Biochemist: Which surface of the target, a PqqD family protein from an uncultured Eubacterium, does this nanobody cover?

The target sequence is: MKQTDGYLLRKVAEDYVLVPYGKRTEEVSQLITLSETAAFIYQCAGVADSLDDLVQMVCREYAADAAVVREDVCNVLTVLKTQGVLS

The starting nanobody is: QVQLQESGGGLVQAGGSLRLTCALSERTSSIQIMGWFRQPPGKEREFVASLRLENGRTHYTDSVKGRFTISRDNAENTLYLQMNSLKTEDTAVYYCAAIDLEYYSISDFKIYWGQGTQVTVSS

Here is the predicted structure of the unmutated complex.
């Protein structure tokens, strides 16, 4: 998985925001708001070697059951990909 | 209650074309994105294309760029996937999805899935 170039992740108040920069601002004028969990998944997706690796990173962070985490991770990845911020 | 029904799948030779249709049973104002996913044999479901309903902005996975076009009619209840120059690796069950979320927000969402339509591309 790969994060789309031209976004910076910033914490703003209680949420996280993907902020377009550089040439990305020519295509995107809106900020994308992420929950803390969605932001963590987004960050891990940039460095994970596989979906299984990503699920393990999330399991370690939240001390949660792998089956539940996998479903939540897949749903978040689905939404991130449809927004064009992950490929 | 939101329901999605795909149609238009079938058997086609490599190099051929198919047009998939997804009928949305009812529109809610909170559905912001629609898209197509596919599940190749023995593999995980993967993203194909998406369309943001408000402004028509599209995104495509790299392997289908230039060959597939996502679109919808003006009535906003039907989504299409025009698939040209089909390859054997495009063989999959194709799923329509509707995503209920705040505009550009990934904090609270729901994903509605269709039942799938089989696309088989033969050499």
């Amino acid at each position: 998985m790969k994060q789309t170039d031209g976004y910076l992740l910033r914490k703003v108040a209680e949420d996280y925001v993907l902020v377009p920069y550089g040439k990305r601002t020519e295509e995107v004028s809106q900020l994308i708001t992420l929950s803390e969990t969605a932001a963590f998944i987004y960050q891990c997706a940039g460095v994970a070697d596989s979906l299984d690796d990503l699920v393990q990173m999330v399991c370690r962070e939240y001390a949660a059951d792998a089956a539940v985490v996998r479903e939540d991770v897949c749903n978040v990845l689905t939404v991130l990909k449809t927004q064009g911020v992950l490929s | 209650q939101v329901q999605l029904q795909e149609s238009g799948g079938g058997l086609v030779q490599a190099g051929g074309s198919l047009r998939l249709t997804c009928a949305l049973s009812e529109r809610t104002s909170s559905i912001q994105i629609m898209g197509w996913f596919r599940q190749p044999p023995g593999k995980e479901r993967e993203f194909v294309a998406s369309l943001r309903l408000e402004n028509g902005r599209t995104h495509y996975t790299d392997s289908v760029k230039g060959r597939f076009t996502i679109s919808r009619d003006n009535a906003e209840n039907t989504l299409y996937l025009q698939m040209n120059s089909l390859k054997t690796e495009d063989t999959a069950v194709y799923y329509c999805a509707a995503i209920d979320l705040e505009y550009y927000s990934i904090s609270d969402f729901k994903i509605y899935w269709g039942q799938g339509t089989q696309v088989t591309v033969s050499s």

Structural biologist: Mainly the target's helix from N75 to Q83 and its strand from I32 to L34. Framework and CDR residues share the helix, while CDR3 also pairs with the strand's backbone. Numbering is sequential along each chain, not an antibody scheme. All structures and binding effects here are computed estimates, not measurements.

Biochemist: The first trial is S105N in CDR3, where serine only grazes target T33. Would that mature affinity?

Structural biologist: Yes, predicted affinity improves. Asparagine rests against T33, probably thanks to its longer reach. This design becomes the parent, the best so far, on which trials build.

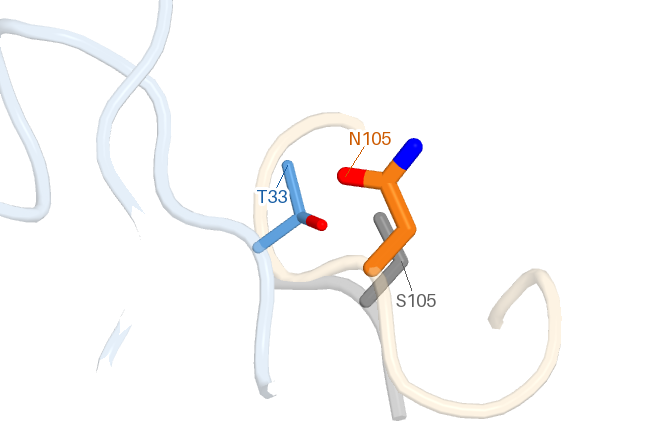
Binder S105N beside target T33, with the old side chain gray, the new one orange and the target's residues blue. Dashes in these pictures mark polar contacts in a single prediction; only those that persist from model to model count as bonds in the text.

Biochemist: In CDR2, H59 touches target Q83 and G84 and hydrogen-bonds to the Q83 backbone. Would H59Q be an upgrade?

Structural biologist: No, a predicted downgrade. Glutamine keeps only the G84 contact, which presumably loosens the hold on the helix end.

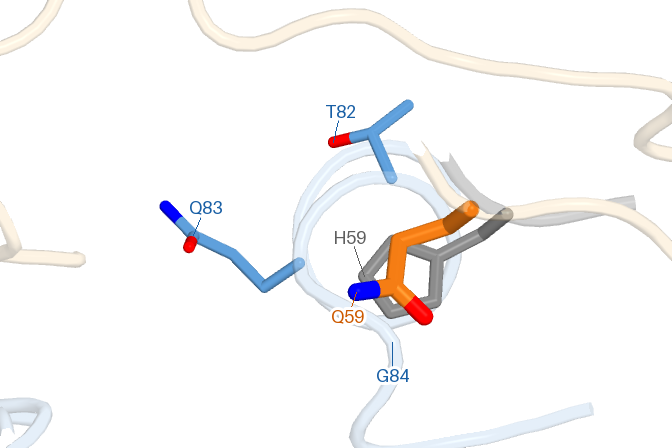
H59Q with target T82, Q83 and G84.

Biochemist: CDR3's Y104 lies against target Q30 and I32 and pairs backbones with T33. What is Y104F likely to do to binding?

Structural biologist: Likely diminish it greatly. Phenylalanine merely brushes T33, and binder N105, I106 and S107 lose contacts too. The loop seems to shift, though the contacts don't explain why removing a hydroxyl does that.

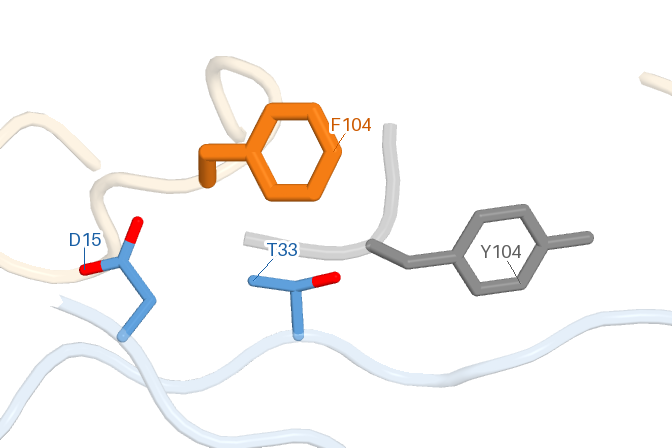
Y104F with target D15 and T33, the old binder overlaid on the new pose.

Biochemist: CDR2's R57 touches target E27 and bonds to its backbone. In CDR3, N105 meets target T33, and K110 has no stable partner. What's the verdict on R57I, N105S and K110R together?

Structural biologist: Unfavorable: weaker predicted binding. Isoleucine hardly reaches E27, serine leaves T33, and the new arginine finds nothing. Binder I99 also loses target V79. No single mutation can be blamed.

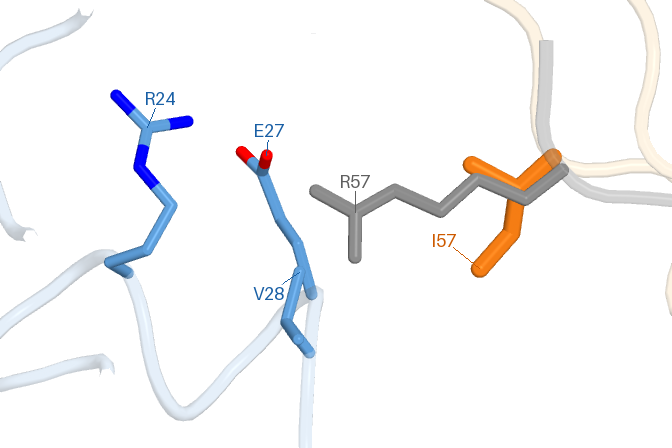
R57I with target R24, E27 and V28.

Biochemist: Is Y104K tolerated, given the tyrosine's contacts with target Q30, I32 and T33?

Structural biologist: No, much of the predicted affinity is lost. Lysine only skims T33, and binder S107 loses its bond to target S35. A flexible, charged chain probably replaces the ring's packing poorly.

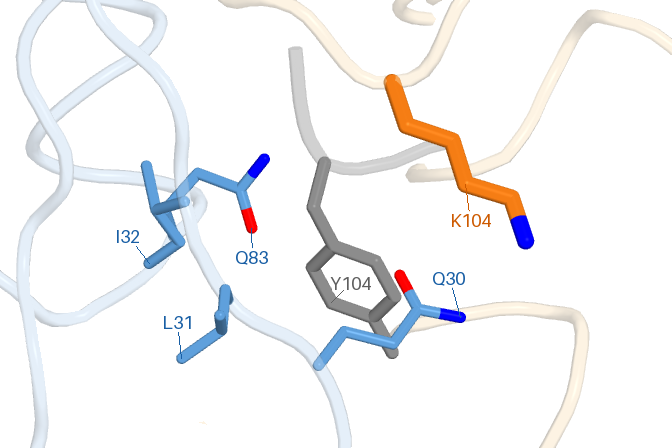
Y104K with target Q30, L31, I32 and Q83.

Biochemist: CDR3's L101 scarcely reaches target Q83. Would L101M count as affinity-maturing?

Structural biologist: Yes, by prediction. Methionine settles against target V79, its unbranched chain perhaps reaching that hydrophobic spot more easily. The parent now carries L101M and S105N.

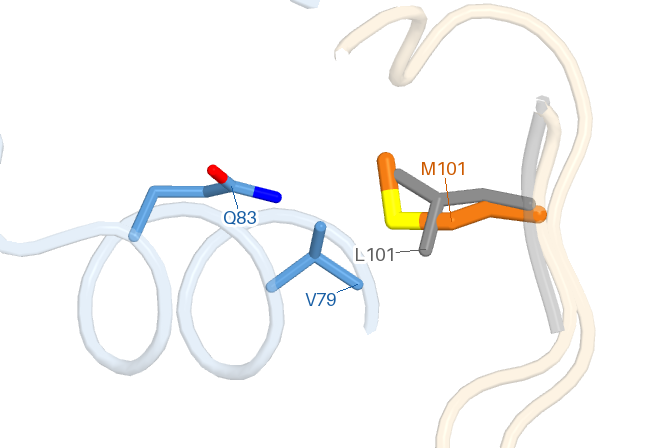
L101M with target V79 and Q83.

Biochemist: CDR1's T28 has no lasting contact. In CDR3, Y103 grazes target Q83, while I106 touches target I32 and V79 and pairs backbones with T33. Would T28N, Y103G and I106V together be an upgrade?

Structural biologist: Yes, a predicted upgrade, and all three join the parent. Valine makes backbone bonds with target T33 and S35 and nestles against L34, V79 and L80. Binder N105 now hydrogen-bonds to T33 instead of packing there, while binder S107 loses its S35 bond. The other two new residues have no stable contacts. The smaller valine may seat better, but its contribution isn't isolated.

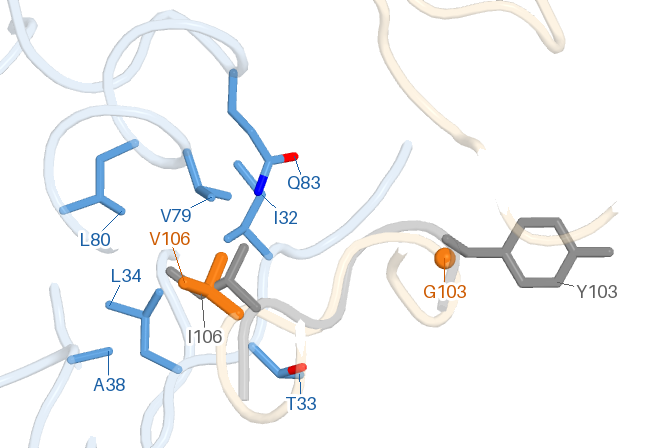
I106V and Y103G with target I32, T33, L34, V79, L80 and Q83.

Biochemist: Binder H59 holds target Q83 and G84, and binder N105 and V106 have the contacts you just described. What are H59T, N105H and V106Y likely to do together?

Structural biologist: Likely diminish binding sharply. Threonine loses the Q83 bond. Histidine reaches target D15 and tyrosine reaches target A38, but both backbone bonds at binder position 106 vanish. Tyrosine's bulk may pry the loop off the strand, although any of the three could contribute.

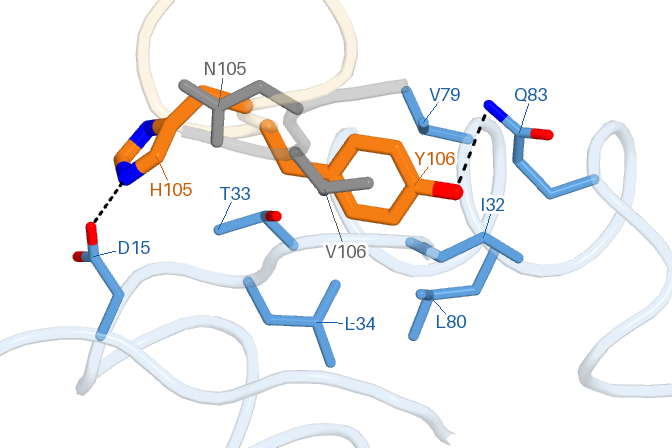
V106Y and N105H with target D15, T33, L34 and V79.

Biochemist: In this parent, R57 also forms a salt bridge with target E27. What's the verdict on R57I alone?

Structural biologist: Indifferent: no real predicted change, so the parent keeps arginine. The E27 contacts disappear, as does binder I33's contact with target T82. Perhaps water competes for that salt bridge, leaving it worth little.

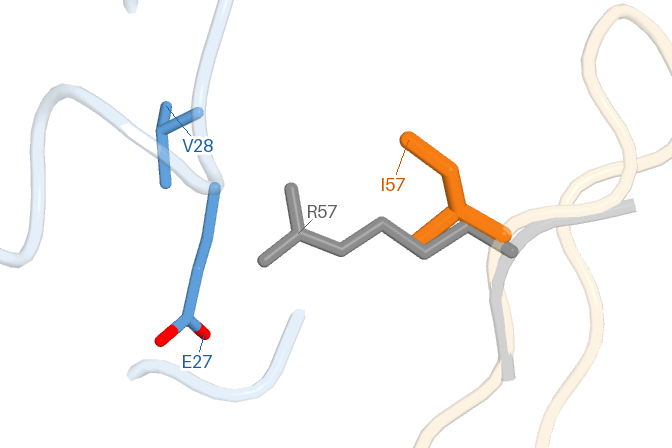
R57I with target E27 and V28.

Biochemist: CDR2's S50 and H59 bond to the backbones of target T82 and Q83, and binder M101 touches target V79. Is the combination S50L, H59D and M101Y tolerated?

Structural biologist: No, predicted binding is far worse. No reliable pose emerges, so I can't describe new contacts. Leucine cannot make serine's side-chain hydrogen bond, but that is only one possible cause.

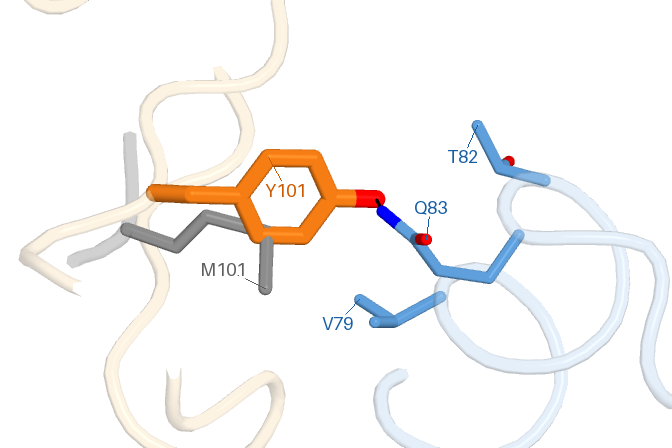
M101Y with target V79, T82 and Q83.

Biochemist: CDR1's I33 sits against target T82 and Q83. Would I33Y mature affinity?

Structural biologist: No, it severely erodes predicted affinity. Tyrosine touches the same pair, but binder R52 and H59 both lose their bonds to Q83, with R52 turning to target S29. The larger ring probably crowds its neighbors.

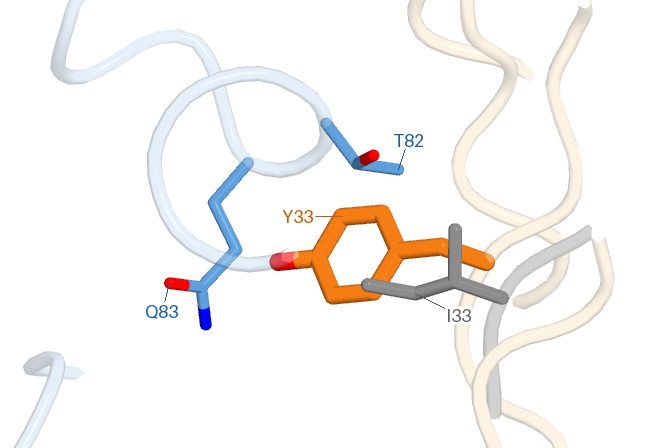
I33Y with target T82 and Q83.

Biochemist: CDR2's R52 bonds to target Q83, binder N105 bonds to target T33, and binder V106 bridges strand and helix. Suppose someone swaps in R52F, N105H and V106T. Is that an upgrade?

Structural biologist: No, a large predicted downgrade. Phenylalanine touches Q83 without the bond, and histidine bonds to target D15. Threonine stays on the strand but releases target V79 and L80, perhaps being too polar for them. The three effects can't be separated.

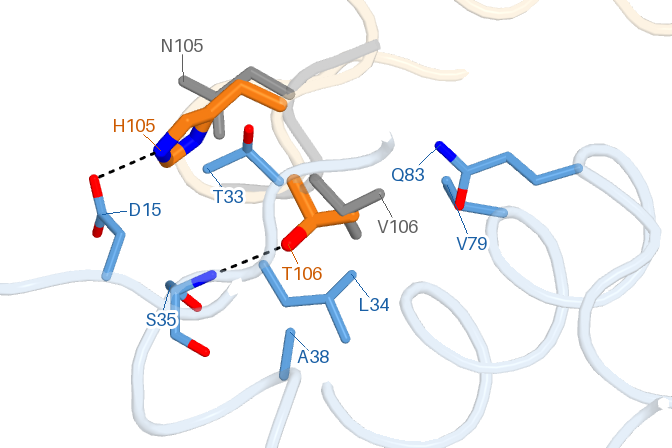
V106T and N105H with target D15, T33, L34, S35 and V79.

Biochemist: What is R52N alone likely to do, given the arginine's bond to target Q83?

Structural biologist: Likely diminish binding. Asparagine appears too short to reach the target, and binder H59 loses its hold on Q83 too, suggesting that these two CDR2 residues support each other.

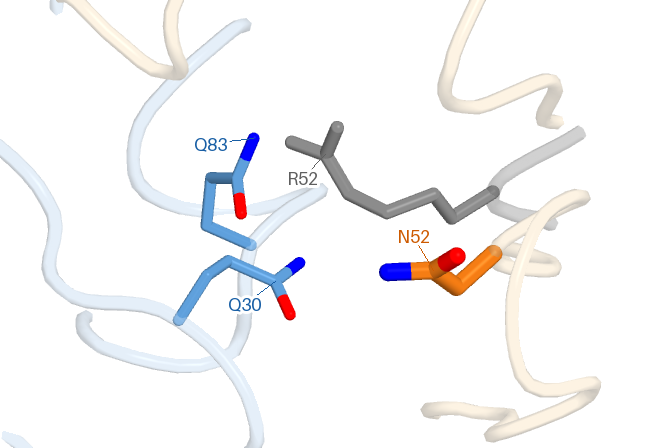
R52N with target Q30 and Q83.

Biochemist: Binder N105 hydrogen-bonds to target T33. What's the verdict on the reversion N105S by itself?

Structural biologist: Indifferent: predicted binding is about the same, and asparagine stays. Serine just brushes T33, while binder V106 gains target A38. Asparagine's earlier advantage may matter less now that V106 makes an additional backbone bond.

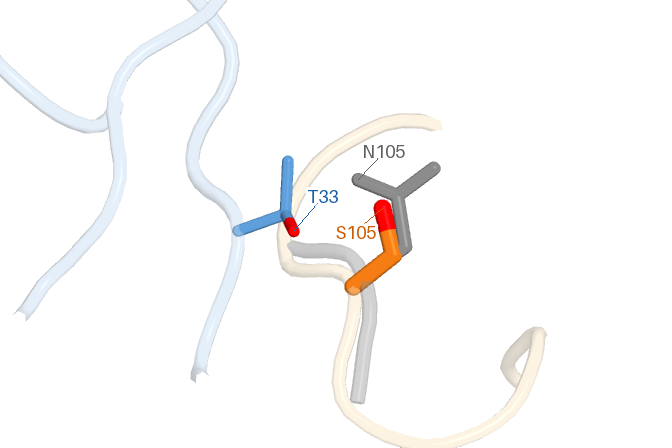
N105S with target T33.

Biochemist: Binder Y104 still lies on target Q30 and I32 and pairs with T33. Is Y104L tolerated?

Structural biologist: No, predicted affinity falls. Leucine keeps those contacts and adds target Q83, but binder R52 switches from Q83 to Q30, and binder V106 loses its bond to target S35. The retained packing may explain why the loss is milder than with phenylalanine or lysine, though the parent differs too.

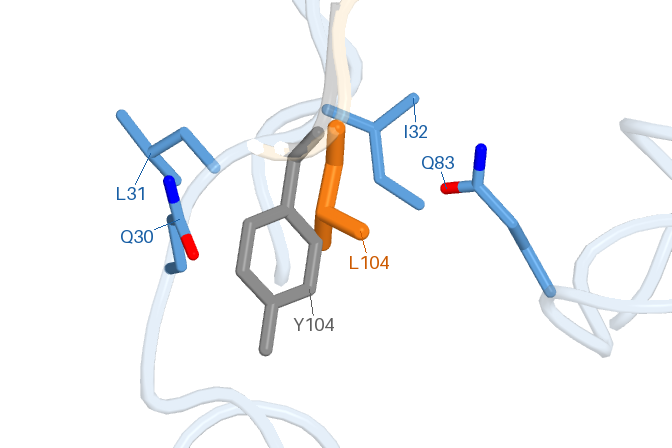
Y104L with target Q30, L31, I32 and Q83.

Biochemist: CDR3's I99 rests on target V79 and T82. Would I99R be affinity-maturing?

Structural biologist: No, it is expected to erode affinity badly, and the binder can't be placed with confidence. A long, charged side chain plausibly fits poorly against this largely nonpolar patch.

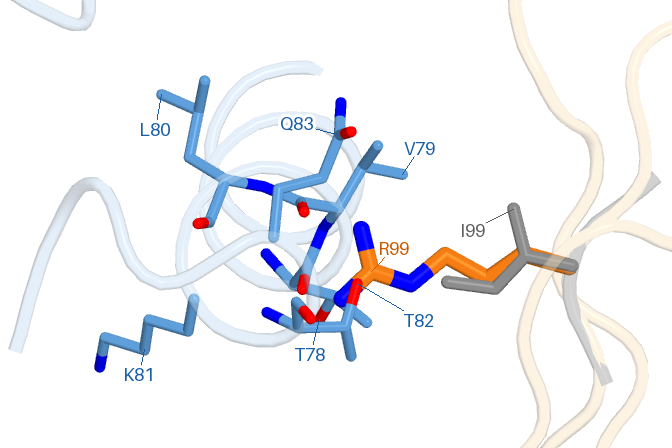
I99R overlaid on the parent's pose, with target T78 through Q83.

Biochemist: CDR3's I111 meets target N75, T78 and V79. Would I111Y be an upgrade?

Structural biologist: No, a steep predicted downgrade. Without a trustworthy pose, I can only guess that the ring lacks room against the helix.

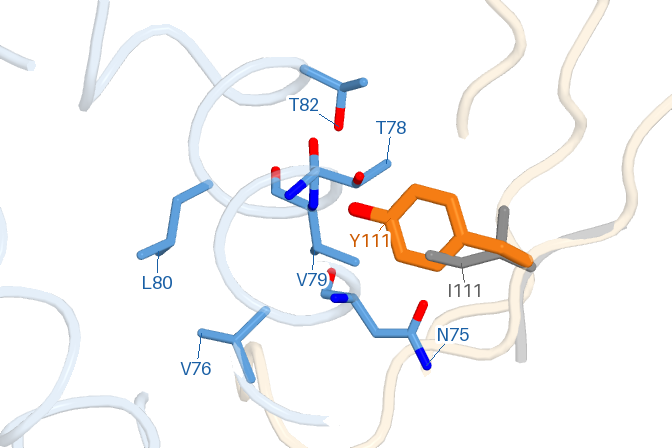
I111Y overlaid on the parent's pose, with target N75, T78 and V79.

Biochemist: Binder V106 pairs with target T33 and S35 and touches L34, V79 and L80. What is V106H likely to do?

Structural biologist: Likely diminish binding greatly. Histidine contacts only T33, and binder I33, M101 and Y104 each lose some packing. A larger, polar ring seems unsuited to the hydrophobic space between strand and helix.

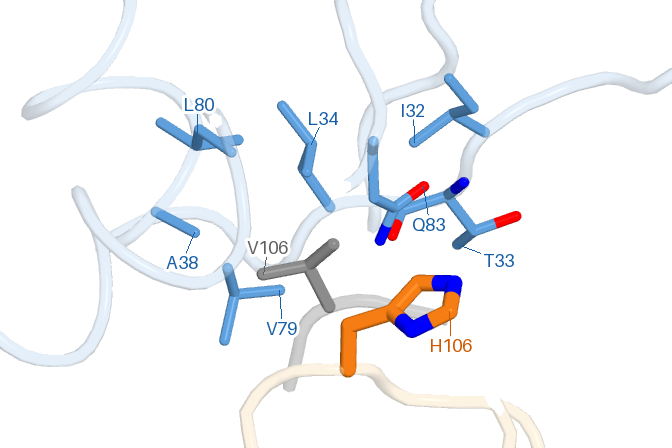
V106H with target T33, L34, V79 and L80.

Biochemist: Which design comes out best overall?

Structural biologist: The parent from the seventh trial, carrying T28N, L101M, Y103G, S105N and I106V. It is predicted to bind far better than the start, with a confidently modelled interface.

Its sequence is: QVQLQESGGGLVQAGGSLRLTCALSERNSSIQIMGWFRQPPGKEREFVASLRLENGRTHYTDSVKGRFTISRDNAENTLYLQMNSLKTEDTAVYYCAAIDMEGYNVSDFKIYWGQGTQVTVSS

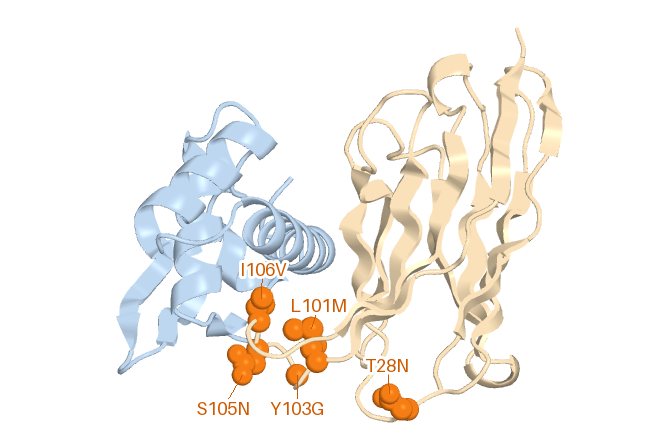
The final complex, with the target pale blue, the binder pale orange and the side chains that differ from the start as orange spheres.

Biochemist: So what does this target want from a binder?

Structural biologist: The predictions favor aliphatic side chains around target V79: binder I99, M101, V106 and I111. Binder F109 and framework F37, F47 and W113 also cover the helix, though no trial tests them. Along the target's strand, the favored arrangement is backbone pairing with T33 and S35, with tyrosine at binder position 104 and a compact hydrophobic residue at 106. At the helix end, it is hydrogen bonds from binder S50, R52 and H59 to target T82 and Q83, beside a modestly sized binder I33.

Binder positions 57 and 105 look more forgiving in the best design. The predictions argue against tyrosine's bulk at 33 or 111, arginine at 99, a large or polar residue at 106, and replacing Y104 or either of the binder's hydrogen-bond partners for target Q83.